# Side-chain swaps in a nanobody against a YdhG-like protein

The target is a YdhG-like domain-containing protein from Bacteroidota, or possibly one domain of it.

Target sequence: MAELKTKPENVDIKAFIDALPDEQRDDCNYLLKTMQKITGEKPEFWTGGMIGFGRYTYQGKTCSGEWFPLGFSPRKNYLSIYLLGYIDESDPLLTNLGKFKAGKGCLNIKRLSDIDKPVLEQIIKNNNKK

The site spans the target's N-terminal loop (L4 to V11), a largely hydrophobic patch around F16, L20 and F45, and strands carrying Y58, W67 and R75.

Starting nanobody: QVQLVETGGGLVQAGGSLRLSCVASGGTFSSYEFGWFRQAPGKERDFVAGITSDNGYTYYQDSVKGRFTISRDNAKNTVYLQMNSLKPEDTAVYYCKALRFSGPDYGYDDDVWGRGTLVTVSS

Computed backbone of the complex, before any changes:
């Protein structure tokens, strides 16, 4: 059983976000504030540019270690929002969210202006109850 | 499997600059996240700087922020660490690391380390 290679790193999250292009910086600051408020968890920077809220012990078929139940990362032309479990696109919340693509355990959005923020906040709240 | 070779280390006076290079061979360079780590004598290997695979966003440990710059050149399969305003406490063996990750159970979670290059900063 291999140990997860992606781990929390000692990185200044504010400095990372402040260096992003303006549009992503604003969106990431919103996600940072919103996810921390809803979860009560301090954000942690994970290898590869992911910002996670909380930790749990992951035990999979090929690897084990710690992972996060909620997070986000800025990517070249989109933002990834990481959630627990698979994405059920038939969920009424997701049908009302706006423009997104489902990934493996994540929602990929171009900009927060493409989605309904109250709907996103409810999705995050529901994820936090899992 | 990707292989990494670091160069550019050496002896420099405090306040000086060095540029480290990490040349990657094998594998698809653009799919890797890269990082620089360092190990001072008697200490654990410590994170210095990282650069993402898809957008090239950079991130730094607090002690090097503003002095060090990580970059990548996908055409040359090379990652750089520009080190400015060097201090004696920056003395260490510097290691390049390549990492691919697509989430637990979703694909890759593997890393590769280079052999290291020694940087000595004299006061």
């Amino acid at each position: 059983m291999a140990e997860l290679k992606t781990k929390p790193e000692n990185v200044d999250i504010k400095a990372f976000i402040d260096a992003l292009p303006d549009e992503q910086r604003d969106d990431c600051n919103y996600l940072l504030k919103t996810m921390q408020k809803i979860t009560g968890e301090k954000p942690e920077f994970w290898t590869g540019g992911m910002i996670g809220f909380g930790r749990y012990t992951y035990q999979g078929k090929t690897c084990s270690g710690e992972w996060f139940p909620l997070g986000f990362s800025p990517r070249k032309n989109y933002l990834s929002i990481y959630l627990l479990g698979y994405i059920d696109e038939s969920d009424p919340l997701l049908t009302n969210l706006g423009k997104f693509k489902a990934g493996k355990g994540c929602l990929n959005i171009k900009r927060l202006s493409d989605i309904d923020k109250p709907v996103l906040e409810q999705i995050i709240k529901n994820n936090n109850k899992k | 499997q990707v292989q990494l070779v670091e160069t550019g280390g050496g002896l420099v006076q405090a306040g000086g600059s060095l540029r480290l290079s990490c040349v990657a061979s094998g594998g698809t360079f653009s799919s890797y996240e890269f990082g620089w780590f360092r190990q001072a004598p008697g200490k654990e290997r410590d994170f210095v700087a990282g650069i993402t695979s898809d957008n090239g966003y950079t991130y730094y440990q607090d002690s090097v922020k503003g002095r060090f710059t990580i970059s990548r050149d996908n055409a040359k399969n090379t990652v750089y660490l520009q080190m400015n305003s060097l201090k004696p406490e920056d003395t260490a063996v510097y290691y390049c690391k390549a990492l691919r990750f697509s989430g637990p159970d979703y694909g890759y979670d593997d890393d590769v380390w280079g052999r290291g290059t020694l940087v000595t900063v004299s006061s």

Initially, the binder's CDR2 covers the hydrophobic patch, its E33 in CDR1 pairs with target R75, and CDR3 reaches from target W67 to the N-terminal loop. Numbering is sequential along each chain and follows no antibody scheme. None of these binders has been made or assayed, so structures and binding effects alike are predictions.

## Y57R and Y59F

Swapping two CDR2 tyrosines, Y57R and Y59F, sends computed binding far down. Y57 lies against target F16, L20, P21 and P74 and hydrogen-bonds to Q24, while Y59 bonds to the backbone of target G48. The mutant cannot be placed reliably. A charge on a greasy surface or the missing hydroxyl at 59 could be responsible.

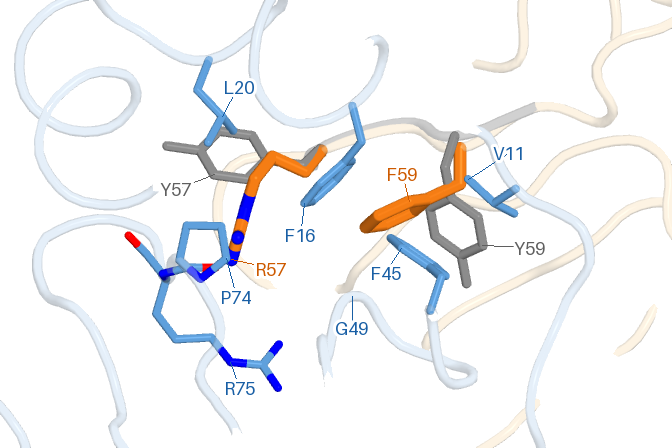
Y57R and Y59F laid onto the earlier pose near target F16, L20 and F45, with old side chains gray, new ones orange and target residues blue. The close-ups each come from a single predicted structure, whose polar contacts are dashed; the text follows the consensus of the predictions, so the two can differ.

## Y108P

The CDR3 swap Y108P scores far above the start and is carried forward. The tyrosine has no steady partner, whereas proline sits against target Y58 and W67. The pose also shifts: binder P104 leaves those rings for target K104, and framework F37 reaches target E9. Proline stacks well on aromatic faces and restricts the backbone, and both effects may contribute.

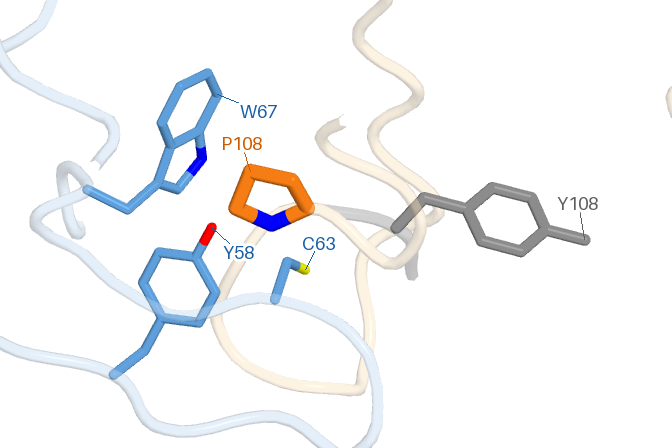
Y108P near target Y58, C63 and W67, with the old binder laid onto the new pose.

## Y57L and D109E

With Y57L and D109E, the mutant ranks far lower than the best design so far. Leucine cannot reproduce the hydrogen bond from Y57 to target Q24. D109 holds target T62 through its backbone, which glutamate could in principle also do. With no dependable model of this complex, the cause stays unclear.

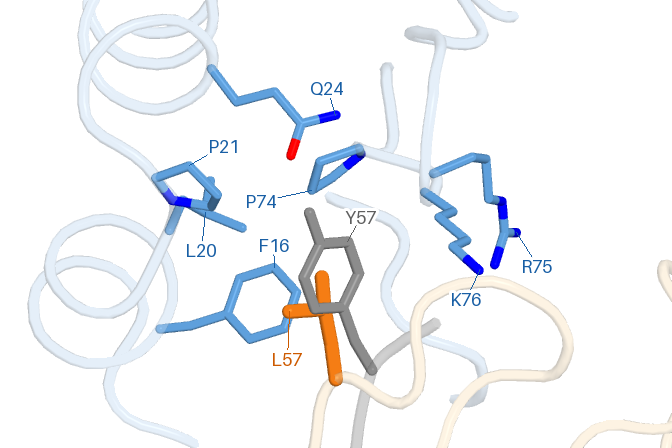
Y57L among target L20, P21, Q24 and P74.

## F101V, G107L and D111L

Three CDR3 swaps, F101V, G107L and D111L, give a better predicted binder, and all are kept. V101 retains target W67 but gives up Y82. Position 107 trades a backbone hydrogen bond to target Y56 for contact with W67, and 111 trades a hydrogen bond to target T6 for packing against L4 and T6. Binder Y106 meanwhile picks up target Y82 and a backbone bond to W67. The loop may fit better overall, but no single swap can be credited.

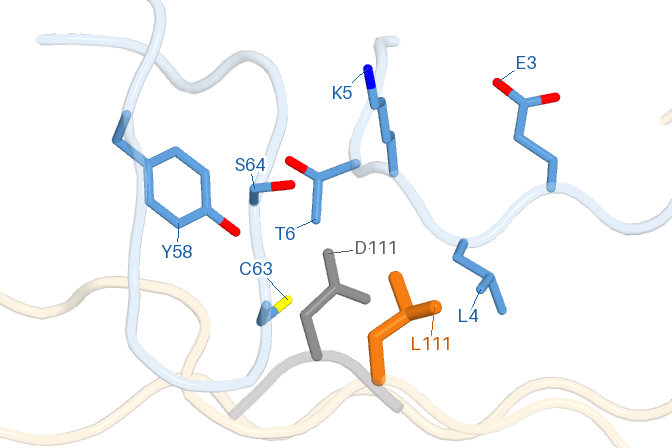
D111L beside target L4, K5, T6 and C63.

## F34M, Y57L and D110E

Combining F34M, Y57L and D110E leaves computed binding about level, and the swaps are not kept. Position 34 has no steady target contact either way, and 110 only grazes target C63. L57 rests on target F16 and L20, losing P21, Q24, P74 and R75. Leucine is thus tolerable here, which casts suspicion on D109E in the earlier pair, although the background differs.

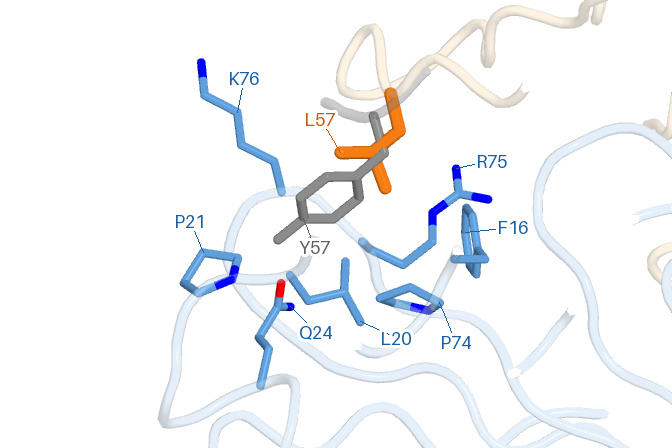
Y57L with target F16, L20, Q24 and R75.

## T52Y, G103Y and D109N

Together, T52Y, G103Y and D109N are predicted to diminish binding sharply. T52 just brushes target G48, G49 and R75, and binder G103 skims target K104, so tyrosines may not fit at either place. Changing D109 might also disturb the turn that meets target T62. No credible pose emerges to separate these possibilities.

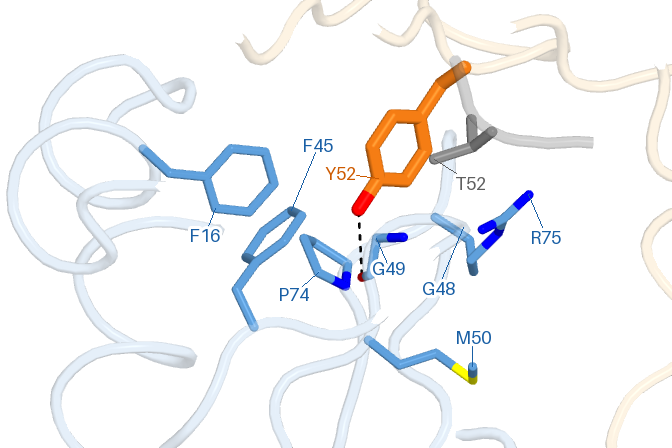
T52Y near target G48, G49 and R75.

## Y106F and P108Y

The mutant carrying Y106F and P108Y scores far below the best design so far. Y106 touches target Y82, K104 and G105, and P108 touches target T6, Y58 and W67; where their replacements sit is uncertain. Undoing the proline is the likelier cause, given its large effect alone and because Y106 hydrogen-bonds through its backbone, which phenylalanine shares.

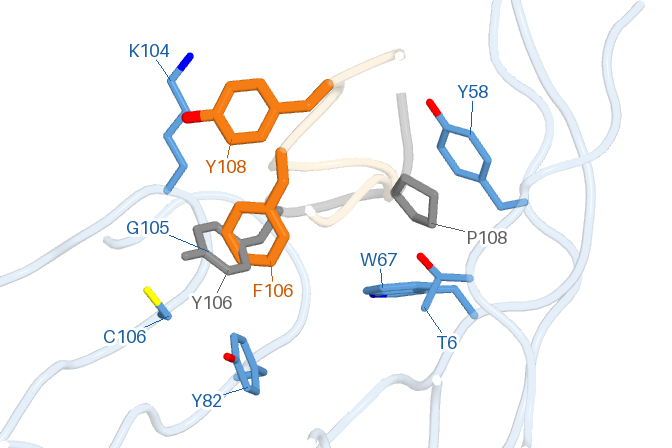
Y106F and P108Y near target Y58, W67, Y82 and K104.

## E33D

E33D alone makes a poorer predicted binder. The CDR1 glutamate lies along target T47 and G48 and forms a salt bridge with R75, while aspartate keeps only G48. The charge is the same, so the likely problem is reach: the side chain is one methylene shorter.

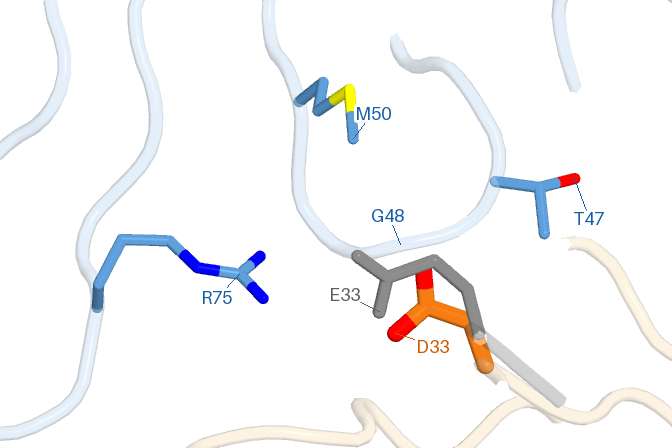
E33D beside target T47, G48 and R75.

## T52R, Y59L and P108R

Computed binding drops steeply with T52R, Y59L and P108R. The swaps remove the tyrosine covering target V11, F16, F45 and G48, replace the proline on target Y58 and W67, and put a positive charge near target R75. Any of these could hurt, and the mutant has no trustworthy pose to inspect.

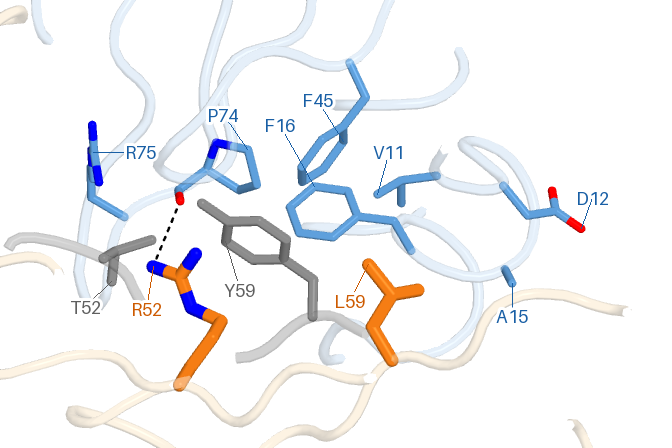
Y59L and T52R near target V11, F16, F45 and R75.

## E33D and Y57L

Pairing E33D with Y57L ranks lower than the best design so far. D33 again loses target T47 and the R75 salt bridge, and L57 again settles on target F16 and L20 without the Q24 bond. Since E33D is unfavorable alone, it may account for the decline.

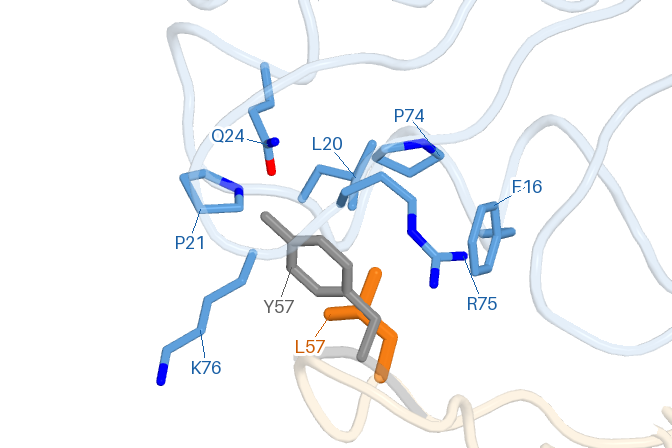
Y57L near target F16, L20, P21 and Q24.

## D54L and L111V

D54L with L111V yields a far poorer predicted binder. In CDR2, D54 touches target R75 and hydrogen-bonds to the K76 backbone, whereas leucine finds no lasting contact. In CDR3, the shorter V111 loses the packing on target L4 and T6 and only skirts that loop. Two separate anchors loosen, and their shares of the loss are unknown.

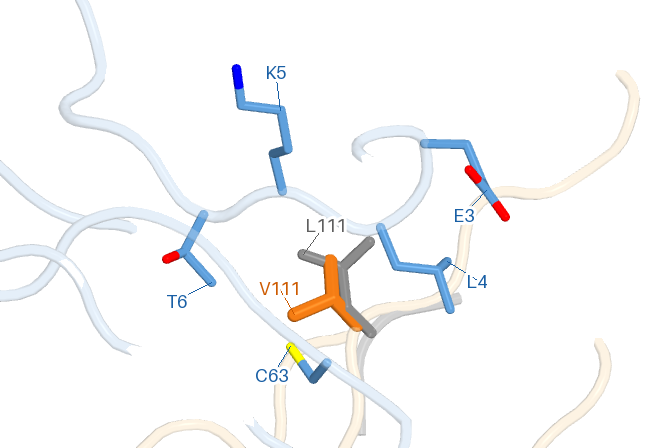
L111V beside target L4, K5, T6 and C63.

## E33D and L99T

The E33D and L99T mutant scores about even with the best design so far and is set aside. D33 still lacks its salt bridge, and T99 touches target T47 as leucine does. Binder P108 gains a backbone bond to target Y58, while binder K97 loses its bond to target T47. L99T may offset the shorter acid, but its contacts do not show how.

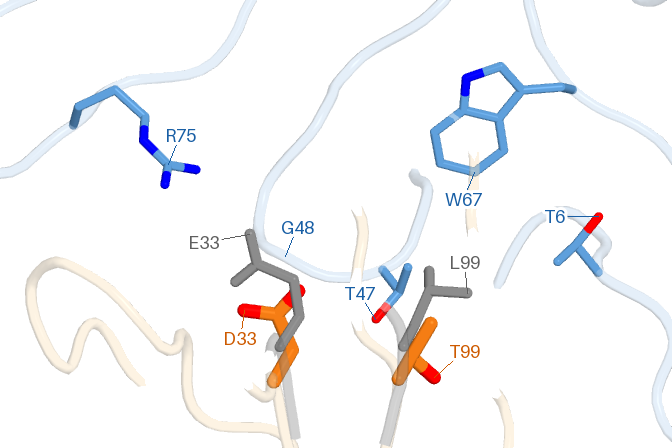
E33D and L99T around target T47, G48 and R75.

## S53Y and G103R

S53Y and G103R together are predicted to boost binding, and both stay. Serine hardly reaches target R75, but tyrosine lies against it and hydrogen-bonds to target Y78. An aromatic ring suits arginine's flat, charged group. R103 brings a like charge near that same R75, so Y53 looks the more plausible contributor, though neither is tested alone. Binder Y106 also gains bonds to the backbone of target P69 and L84.

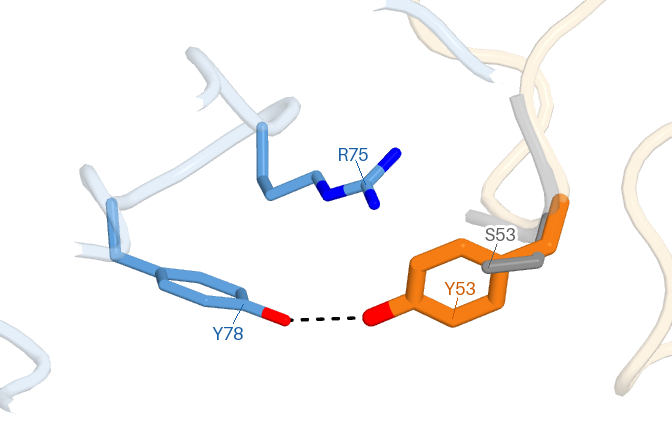
S53Y with target R75 and Y78.

## K97H and L111D

With K97H and L111D in CDR3, computed binding goes up, and the pair is adopted. H97 gives up lysine's salt bridge to target E9 and hydrogen bond to T47, instead touching T6 and T47 and bonding to T6. D111 still lies along target L4, K5 and T6, adding hydrogen bonds to the K5 and T6 backbone and the T6 side chain. Exposed loop backbone suits a carboxylate. Aspartate was replaced here in an earlier favorable mutant, so its value may depend on neighbors such as H97.

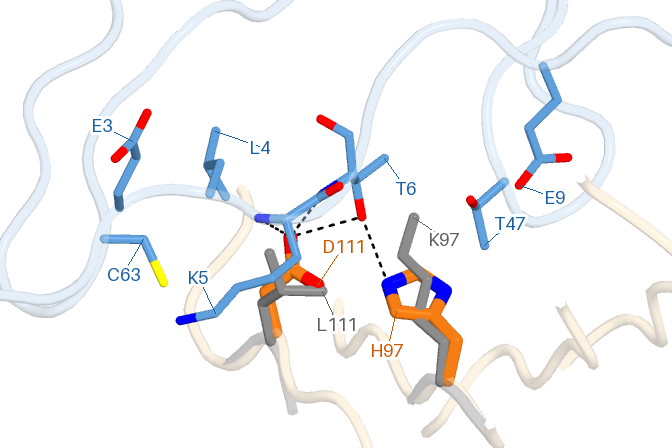
L111D and K97H near target K5, T6, E9 and T47.

## L107T

L107T ranks about the same as the best design so far, so leucine remains. Both side chains touch target Y58, and threonine adds a hydrogen bond to it. That bond may merely repay the cost of taking a hydroxyl out of water.

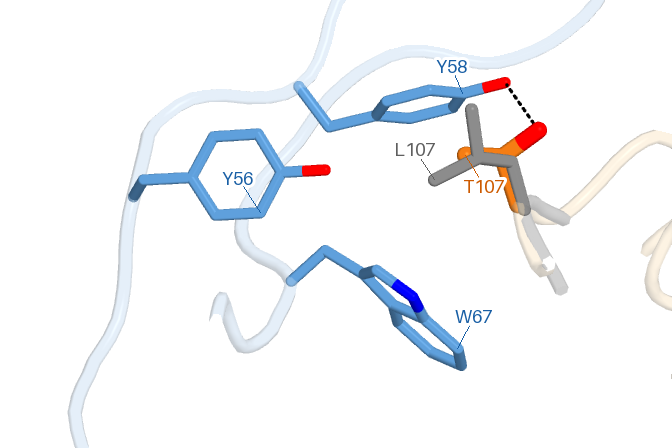
L107T beside target Y56, Y58 and W67.

## The final design: S53Y, K97H, F101V, G103R, G107L and Y108P

The best design overall is the mutant that introduces K97H and restores D111. It scores far above the start, and its interface is modelled with confidence.

Final nanobody: QVQLVETGGGLVQAGGSLRLSCVASGGTFSSYEFGWFRQAPGKERDFVAGITYDNGYTYYQDSVKGRFTISRDNAKNTVYLQMNSLKPEDTAVYYCHALRVSRPDYLPDDDVWGRGTLVTVSS

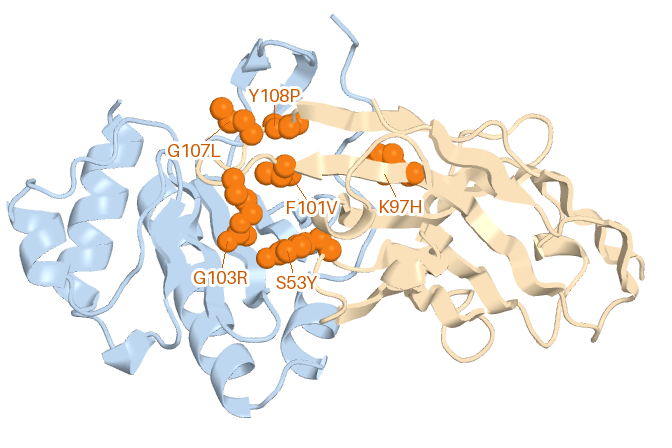
The final complex, with the target pale blue, the binder pale orange and side chains that differ from the start as orange spheres.

## What this target wants from a binder

In CDR3, the predictions most clearly favor proline at 108, against target Y58 and W67. They also favor H97 and D111 together as hydrogen-bonding partners for the target's N-terminal loop. Binder Y106 packs broadly around target Y82, while 107 accepts leucine or threonine.

Around target R75, the preferred binder has a full-length glutamate at 33, probably tyrosine at 53, and aspartate at 54 for the target's K76 backbone. Binder Y57 and Y59 cover the hydrophobic patch while hydrogen-bonding at its rim, though leucine can be tolerated at 57.

The predictions argue against shortening E33 on its own or replacing P108. Bulky residues at 52, arginine at 57, swaps at 59 or 109, and D54L with L111V also look risky, but that evidence comes only from mutants with several swaps.